The target was a leptin-like protein from Syngnathinae: MEYITLAVLVFISHAWGTATAAHAPPNPVKMKHDIMWRSNQLLNKLVEKKYPNNATILGPPDQVDGLSSLTSLLEGYEDLIPSSESQVKAEIKSLKGFLDLWKKRHCGGDDRVKSTPAAGSALQLLQSYRTFVPIINVQAHLRVKNILTQLKDNKGNLDKC

The starting design was a minibinder of 63 residues: MEEIKKILRKMLKLLKEMLKQAKEEKDPEIVQEVIEDIIKIRSLLEKAGGGSEEEFLYLLRNV

Computed backbone of the complex, before any changes:
């Protein structure tokens, strides 16, 4: 029969399987491990991208300081990446989604107070120049790469709200 | 004002490098897009020499 029919059956089977396991609470160690695995996969893709020779980072370095800054910076830089980069945008959104779920579990249910971006002066700078799409696209990629490198170098950022 | 000019000059240097790469890759859409931005930045730098900072920031946001 058709590949579409087979894909739908596989998808349904996956959803039914996860429903039967829904009574067990998520393992915090597994959640953090999954986040780090996804972050490192995305980081590897960003490291392999070709950038202009002597690409200079505009503005001051970002400082990742816990889950609130991590999710706010990822959201801001994802928004600056043009829609033509749909795959990388989707991967950043997916990673942020896992971080948001973990943040809700680890930091409690008060998301609105911790959504204030750390004064991301680099993000605000790049937002001011967003009409210069070729430059801002490169800068946003380099910024996400740096943020994920900081997470890789200090996993304790997943424990701070 | 001097910080904004520094940023614009860095952007111009990066755009010139991107133009070189786009020409090597023979991508005329990217070449045209980069050239347009180079022209805009050169125009903004010339205006920054003759105007107030507030007028310049208005021009930058409406480019």
């Amino acid at each position: 029969m058709e590949y579409i029919t087979l894909a739908v059956l596989v998808f349904i089977s996956h959803a039914w399987g996860t429903a039967t396991a829904a009574h067990a609470p998520p393992n915090p160690v597994k959640m953090k491990h999954d986040i780090m695995w996804r972050s490192n996969q995305l980081l590897n893709k960003l490291v392999e991208k070709k950038y202009p020779n002597n690409a200079t980072i505009l503005g001051p370095p970002d400082q990742v300081d816990g889950l609130s800054s991590l999710t706010s910076l990822l959201e801001g830089y994802e928004d600056l990446i043009p829609s033509s980069e749909s795959q990388v945008k989707a991967e950043i959104k997916s990673l942020k989604g896992f971080l948001d779920l973990w943040k809700k579990r680890h930091c409690g249910g008060d998301d609105r107070v911790k959504s204030t971006p750390a004064a991301g002066s680099a993000l605000q700078l790049l937002q001011s120049y967003r009409t210069f799409v070729p430059i801002i696209n490169v800068q946003a990629h380099l910024r996400v790469k740096n943020i994920l490198t900081q997470l890789k170098d200090n996993k304790g950022n997943l424990d701070k709200c | 004002m001097e910080e904004i000019k520094k940023i614009l000059r860095k952007m111009l240097k990066l755009l010139k490098e991107m133009l070189k790469q786009a020409k090597e890759e023979k991508d005329p859409e990217i070449v045209q897009e980069v050239i347009e931005d180079i022209i805009k930045i050169r125009s903004l730098l010339e205006k920054a020499g003759g105007g107030s900072e507030e007028e310049f920031l208005y021009l930058l946001r409406n480019v």

The site combined two parts of the target: a loop from Lys50 to Leu58, and a partly helical stretch from Leu125 to Gln139 bearing the hydrophobic side chains of Tyr129, Phe132, Pro134 and Ile135. The binder's first helix lay across both, its second met Phe132 and Pro134, and its third reached Tyr129 and Phe132. All structures and changes in binding described here were predicted, and none was measured.

## Round 1

With K10R/D37Y/K40R, predicted binding was greatly reduced from that of the starting design. Binder Lys10 had rested on target Leu58, and binder Asp37 on target Phe132, which Lys40 also grazed. The variant could not be placed reliably. Crowding by the large tyrosine was one possible cause.

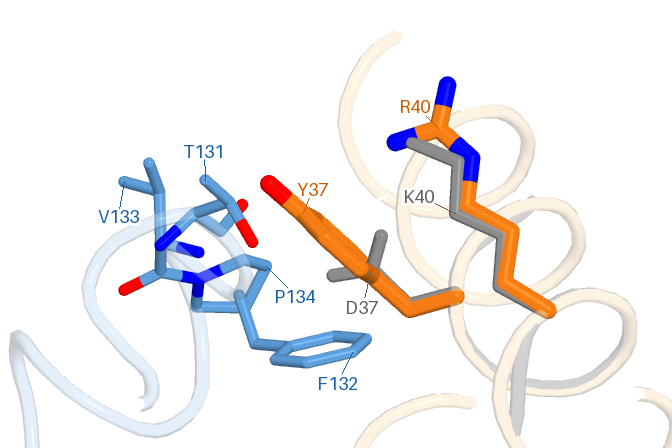
D37Y/K40R overlaid on the earlier pose, with old side chains in gray, new ones in orange and target Thr131 to Pro134 in blue. Dashes in these pictures mark polar contacts in a single prediction; only those that persist from model to model count as bonds in the text.

## Round 2

K10N/E17Q/M18L improved the modelled interface and became the best design so far. Along the binder's first helix, position 10 moved from target Leu58 to Thr56, and position 17 from target Asn53 to Pro52. Leu18 kept the methionine's contacts with target Pro52 and Pro134 but exchanged Ile135 for Val138, while binder Leu14 left target Thr56. Neutral amides may have suited this uncharged part of the loop, although the leucine could equally have contributed.

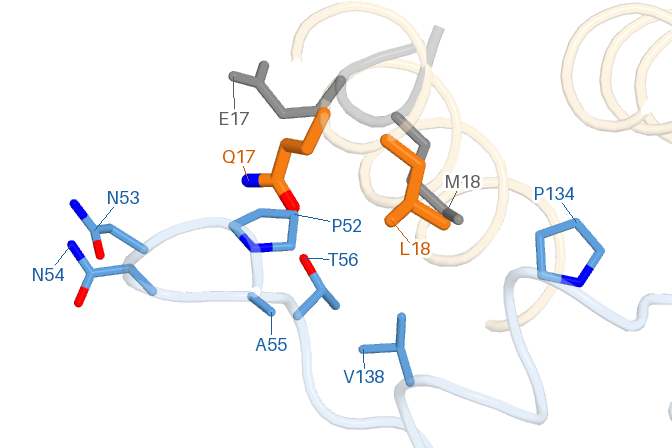
E17Q/M18L beside target Pro52 to Thr56, Pro134 and Val138.

## Round 3

Predicted affinity was higher after I4E/I7T/D37N/K40R, and all four substitutions were carried forward. Binder Arg40 stayed against target Phe132 and added hydrogen bonds to the backbone and side chain of Thr131, a plausible benefit of arginine's reach and multiple donors. Binder Asn37 touched target Pro134 as well as Phe132. Thr7 retained the isoleucine's partners, target Leu125 and Tyr129, and position 4 remained peripheral. Elsewhere in the binder, Leu44 gained contact, while Val34, Leu60 and Val63 lost some. K40R had also appeared in round 1, so it was unlikely to explain that loss alone.

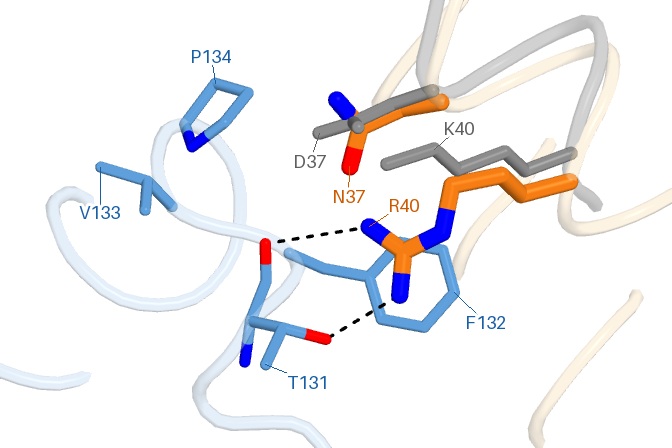
D37N/K40R beside target Thr131 to Pro134.

## Round 4

M11L/Q17N/E33D/R40K made the modelled interface deteriorate sharply. Binder Met11 had lain among target Leu58, Tyr129, Phe132 and Ile135, bridging both parts of the site, while Gln17 and Glu33 had touched target Pro52 and Pro134, respectively. No dependable arrangement emerged. Every replacement was shorter, so lost reach could have mattered at any of the four positions.

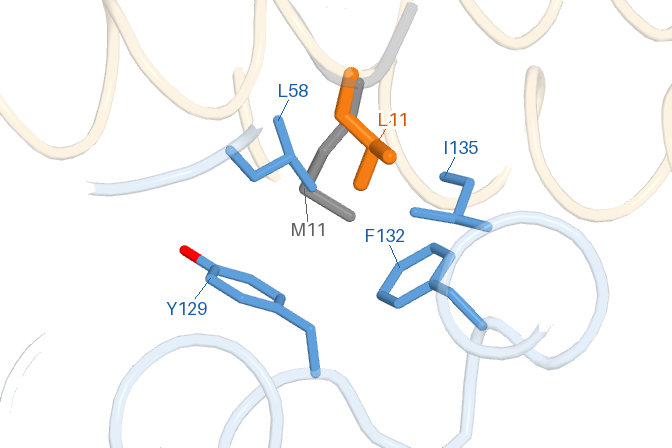
M11L superimposed on the earlier pose, among target Leu58, Tyr129, Phe132 and Ile135.

## Round 5

For M11R/N37S/I41V, predicted affinity was far lower. The binder's position became uncertain. Arginine would have brought a charge into the hydrophobic surroundings of Met11, a likely penalty, while the other substitutions shortened two side chains that had met target Phe132.

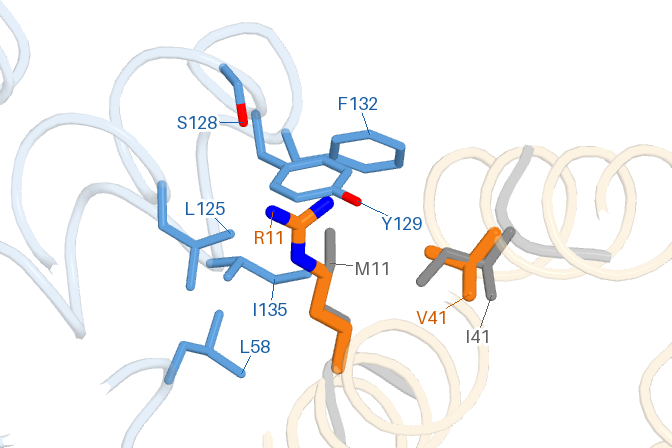
M11R/I41V overlaid on the earlier pose, near target Leu58, Tyr129, Phe132 and Ile135.

## Round 6

Q17I/Q21M was expected to reduce affinity. Binder Ile17 still met target Pro52, and Met21 settled against the same ring, which Gln21 had only brushed. Binder Leu14 and Val34 also gained contacts, so packing did not explain the decline. Removing amides beside the loop's polar backbone may have been costly.

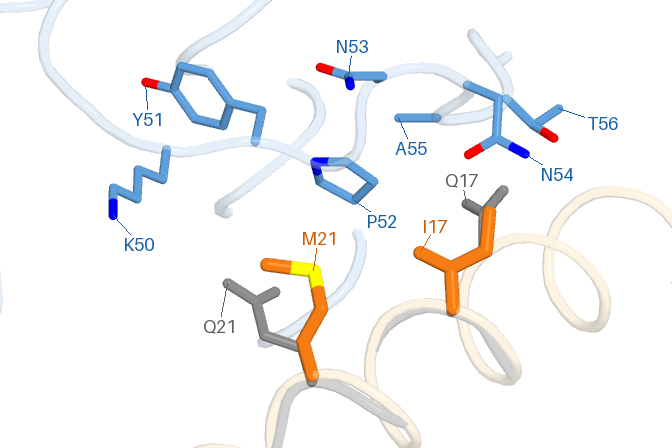
Q17I/Q21M along target Lys50 to Thr56.

## Round 7

M11V/I41M greatly reduced predicted binding and left no reliable model of the complex. Short, branched valine probably could not span the target residues that binder Met11 had joined, although methionine at position 41 might also have disturbed the isoleucine's fit against target Phe132.

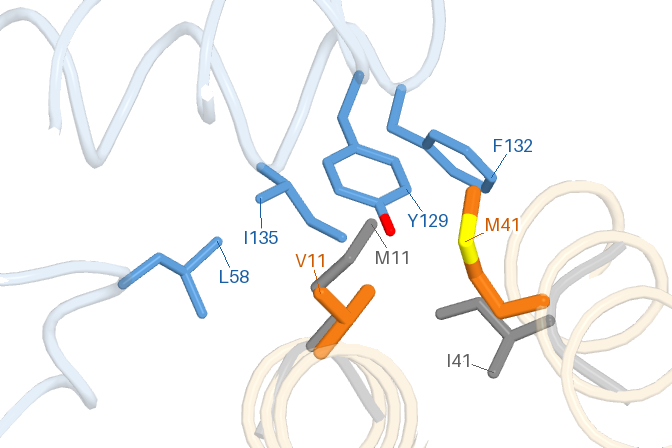
M11V/I41M set on the earlier pose, with target Leu58, Tyr129, Phe132 and Ile135.

## Round 8

After E4S/L8Y/L15I, the modelled interface deteriorated severely. Binder Glu4 and Leu8 had skimmed target Tyr129, and Leu15 had rested on target Ile135. The binder now sat differently, with none of the three replacements in lasting contact with the target. Added bulk at position 8 or altered branching at 15 may have displaced it.

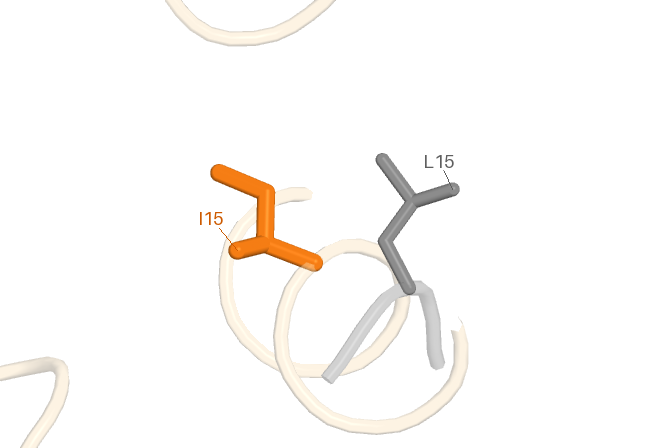
L15I, with the earlier binder superimposed on the new pose.

## Round 9

Predicted affinity was much lower with M11S/K13R/Q21E, whose placement was unresolved. Binder Lys13 and Gln21 had made only glancing contact with the target loop. The likelier cause was therefore the small, polar serine, which could replace little of Met11's hydrophobic surface.

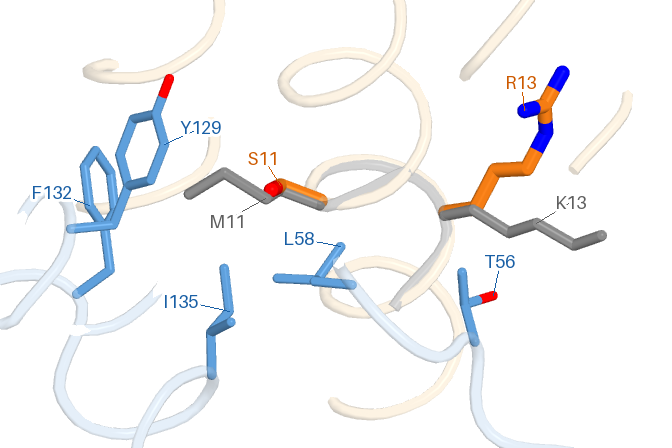
M11S/K13R overlaid on the earlier pose, near target Thr56, Leu58, Tyr129, Phe132 and Ile135.

## Round 10

M11A/K13S/L15R/L44K was expected to reduce affinity greatly. No trustworthy complex was obtained. Besides trimming binder Met11 and the peripheral Lys13, it put charges where Leu15 had met target Ile135 and Leu44 had met target Phe132. Any of the three hydrophobic losses could have been damaging.

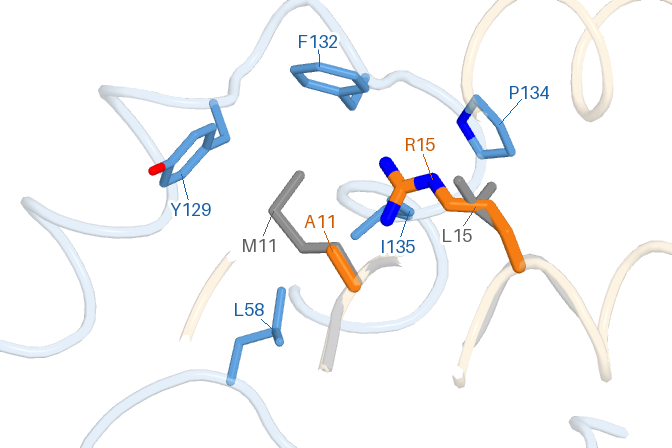
M11A/L15R set on the earlier pose, among target Leu58, Tyr129, Phe132, Pro134 and Ile135.

## Round 11

Predicted binding was reduced by Q17Y/L44V. Binder Tyr17 remained on target Pro52, but its neighbour Leu18 lost that contact. Val44 no longer reached target Phe132 as leucine had. Either the bulky ring or the shortened side chain could have been responsible.

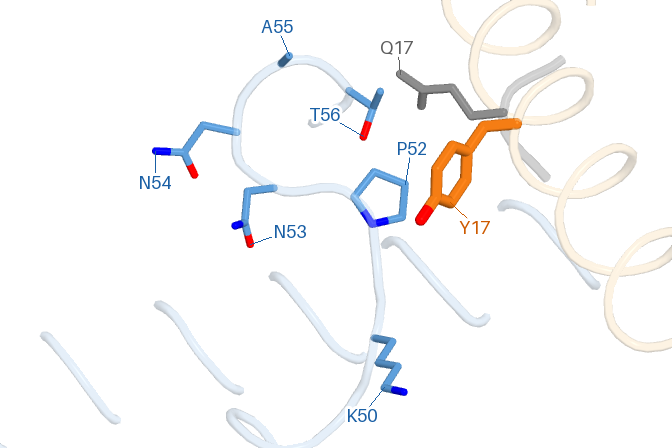
Q17Y beside target Lys50 and Pro52 to Thr56.

## Round 12

Q21M/N37A left predicted binding essentially unchanged and was not retained. Binder Met21 lay more closely against target Tyr51 and Pro52, and binder Glu25 formed a salt bridge with target Lys50. In the second helix, Ala37 only grazed target Phe132 and Pro134, and Glu33 left the latter. Gains and losses may have cancelled. The tolerance of Met21 here pointed tentatively to Q17I as the liability in round 6.

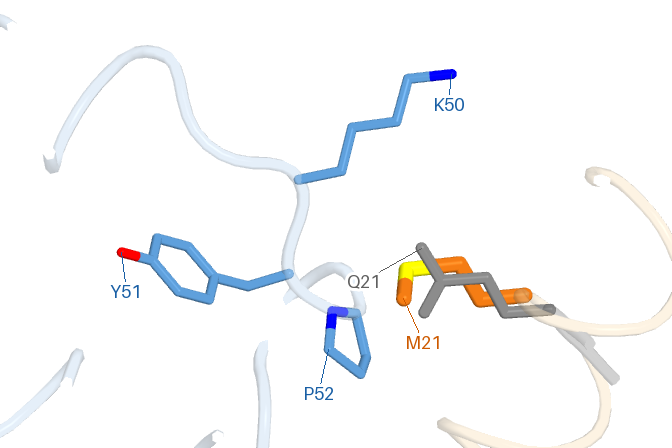
Q21M beside target Lys50, Tyr51 and Pro52.

## Round 13

With N37H/S43R/L60V, predicted affinity was about the same, and the best design so far stood. Binder His37 preserved the asparagine's contacts with target Phe132 and Pro134, and position 43 stayed clear of the interface. Binder Val60 reached target Tyr129, perhaps offsetting some packing lost by Leu18 and Arg40.

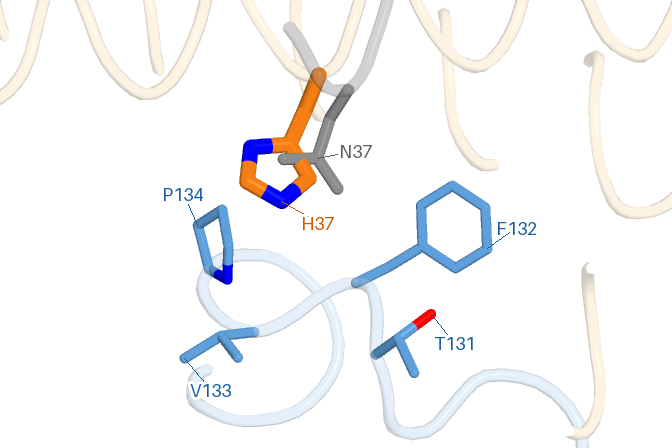
N37H beside target Thr131 to Pro134.

## Round 14

I30Y/I41V was expected to enhance affinity and was carried forward. Binder Ile30 had made no lasting target contact, whereas Tyr30 lay against target Pro134. Val41 kept the isoleucine's contact with target Phe132. Aromatic rings pair well with proline, making the tyrosine an attractive explanation, though neither substitution was tested alone.

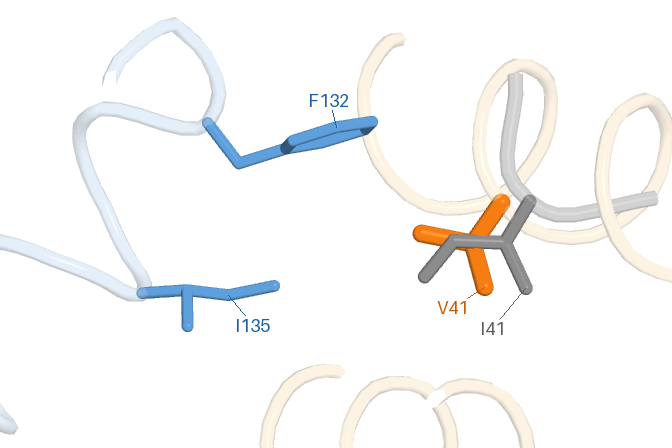
I41V beside target Phe132 and Ile135.

## Round 15

The modelled interface deteriorated greatly with E4M/N10L/M11L. Binder Leu11 held target Phe132 and Ile135 but lost Leu58 and Tyr129, suggesting that hydrophobicity without methionine's length and flexibility was insufficient. Binder Leu10 touched target Leu58 in addition to Thr56, and position 4 remained marginal. Elsewhere in the binder, Thr7, Leu14 and Gln17 lost contacts, and gains at Leu18, Val34 and Leu60 evidently did not compensate.

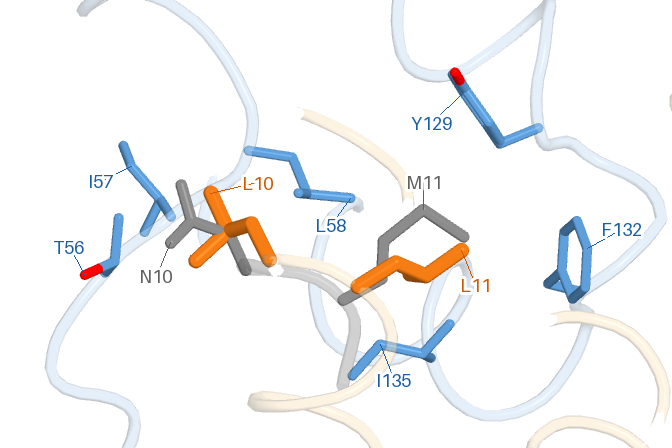
N10L/M11L among target Thr56, Leu58, Tyr129, Phe132 and Ile135.

## Round 16

L15N/N37H gave far lower predicted affinity, with no well-defined binding arrangement. Histidine had been tolerated beside target Phe132 and Pro134 in round 13, albeit in a different background. Suspicion therefore fell on binder Asn15, a polar replacement for the leucine against target Ile135.

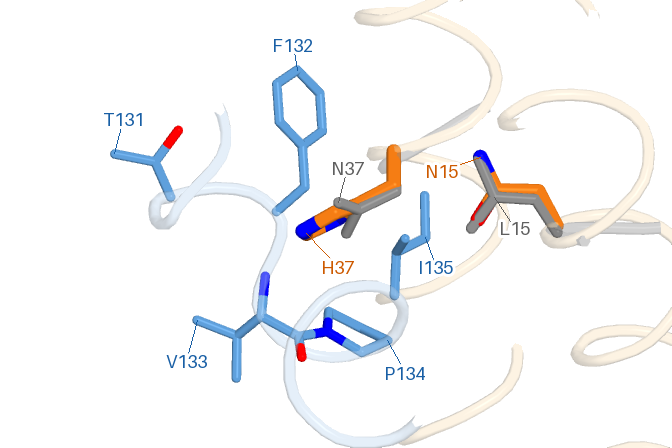
L15N/N37H superimposed on the earlier pose, beside target Thr131 to Ile135.

## The final design

The best design overall came from round 14 and combined the substitutions of rounds 2, 3 and 14. Its interface was modelled with confidence, and its predicted binding was much improved over the start.

Its sequence was: MEEEKKTLRNMLKLLKQLLKQAKEEKDPEYVQEVIENIIRVRSLLEKAGGGSEEEFLYLLRNV

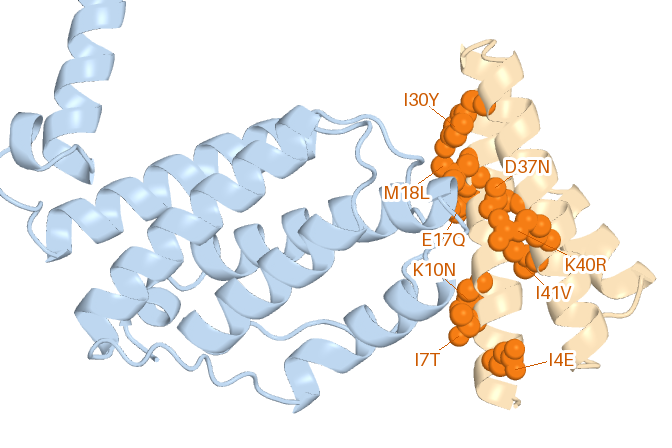
The final complex, with the target in pale blue, the binder in pale orange and side chains that differ from the start as orange spheres.

The predictions favored a hydrophobic centre on the binder's first helix: Met11 bridging target Leu58, Tyr129, Phe132 and Ile135, Leu14 and Leu15 against target Ile135, and Leu18 among target Pro52, Pro134 and Val138. Beside the target loop they favored neutral amides. In the final model, binder Asn10 touched target Thr56, Gln17 hydrogen-bonded to the backbone of target Asn54 and Thr56, and Gln21 to that of target Lys50.

On the second helix, the favored combination placed aromatic Tyr30 on target Pro134, aliphatic Val41 and Leu44 on target Phe132, and Arg40 within hydrogen-bonding reach of target Thr131. Binder positions 21 and 37 allowed some variety.

The predictions argued most strongly against replacing binder Met11 or Leu15. Every variant that did so fared far worse, even with a conservative replacement, although each carried other substitutions too. Variants with isoleucine or tyrosine at position 17, tyrosine at 37, or valine or lysine at 44 were also disfavored, with the same caveat.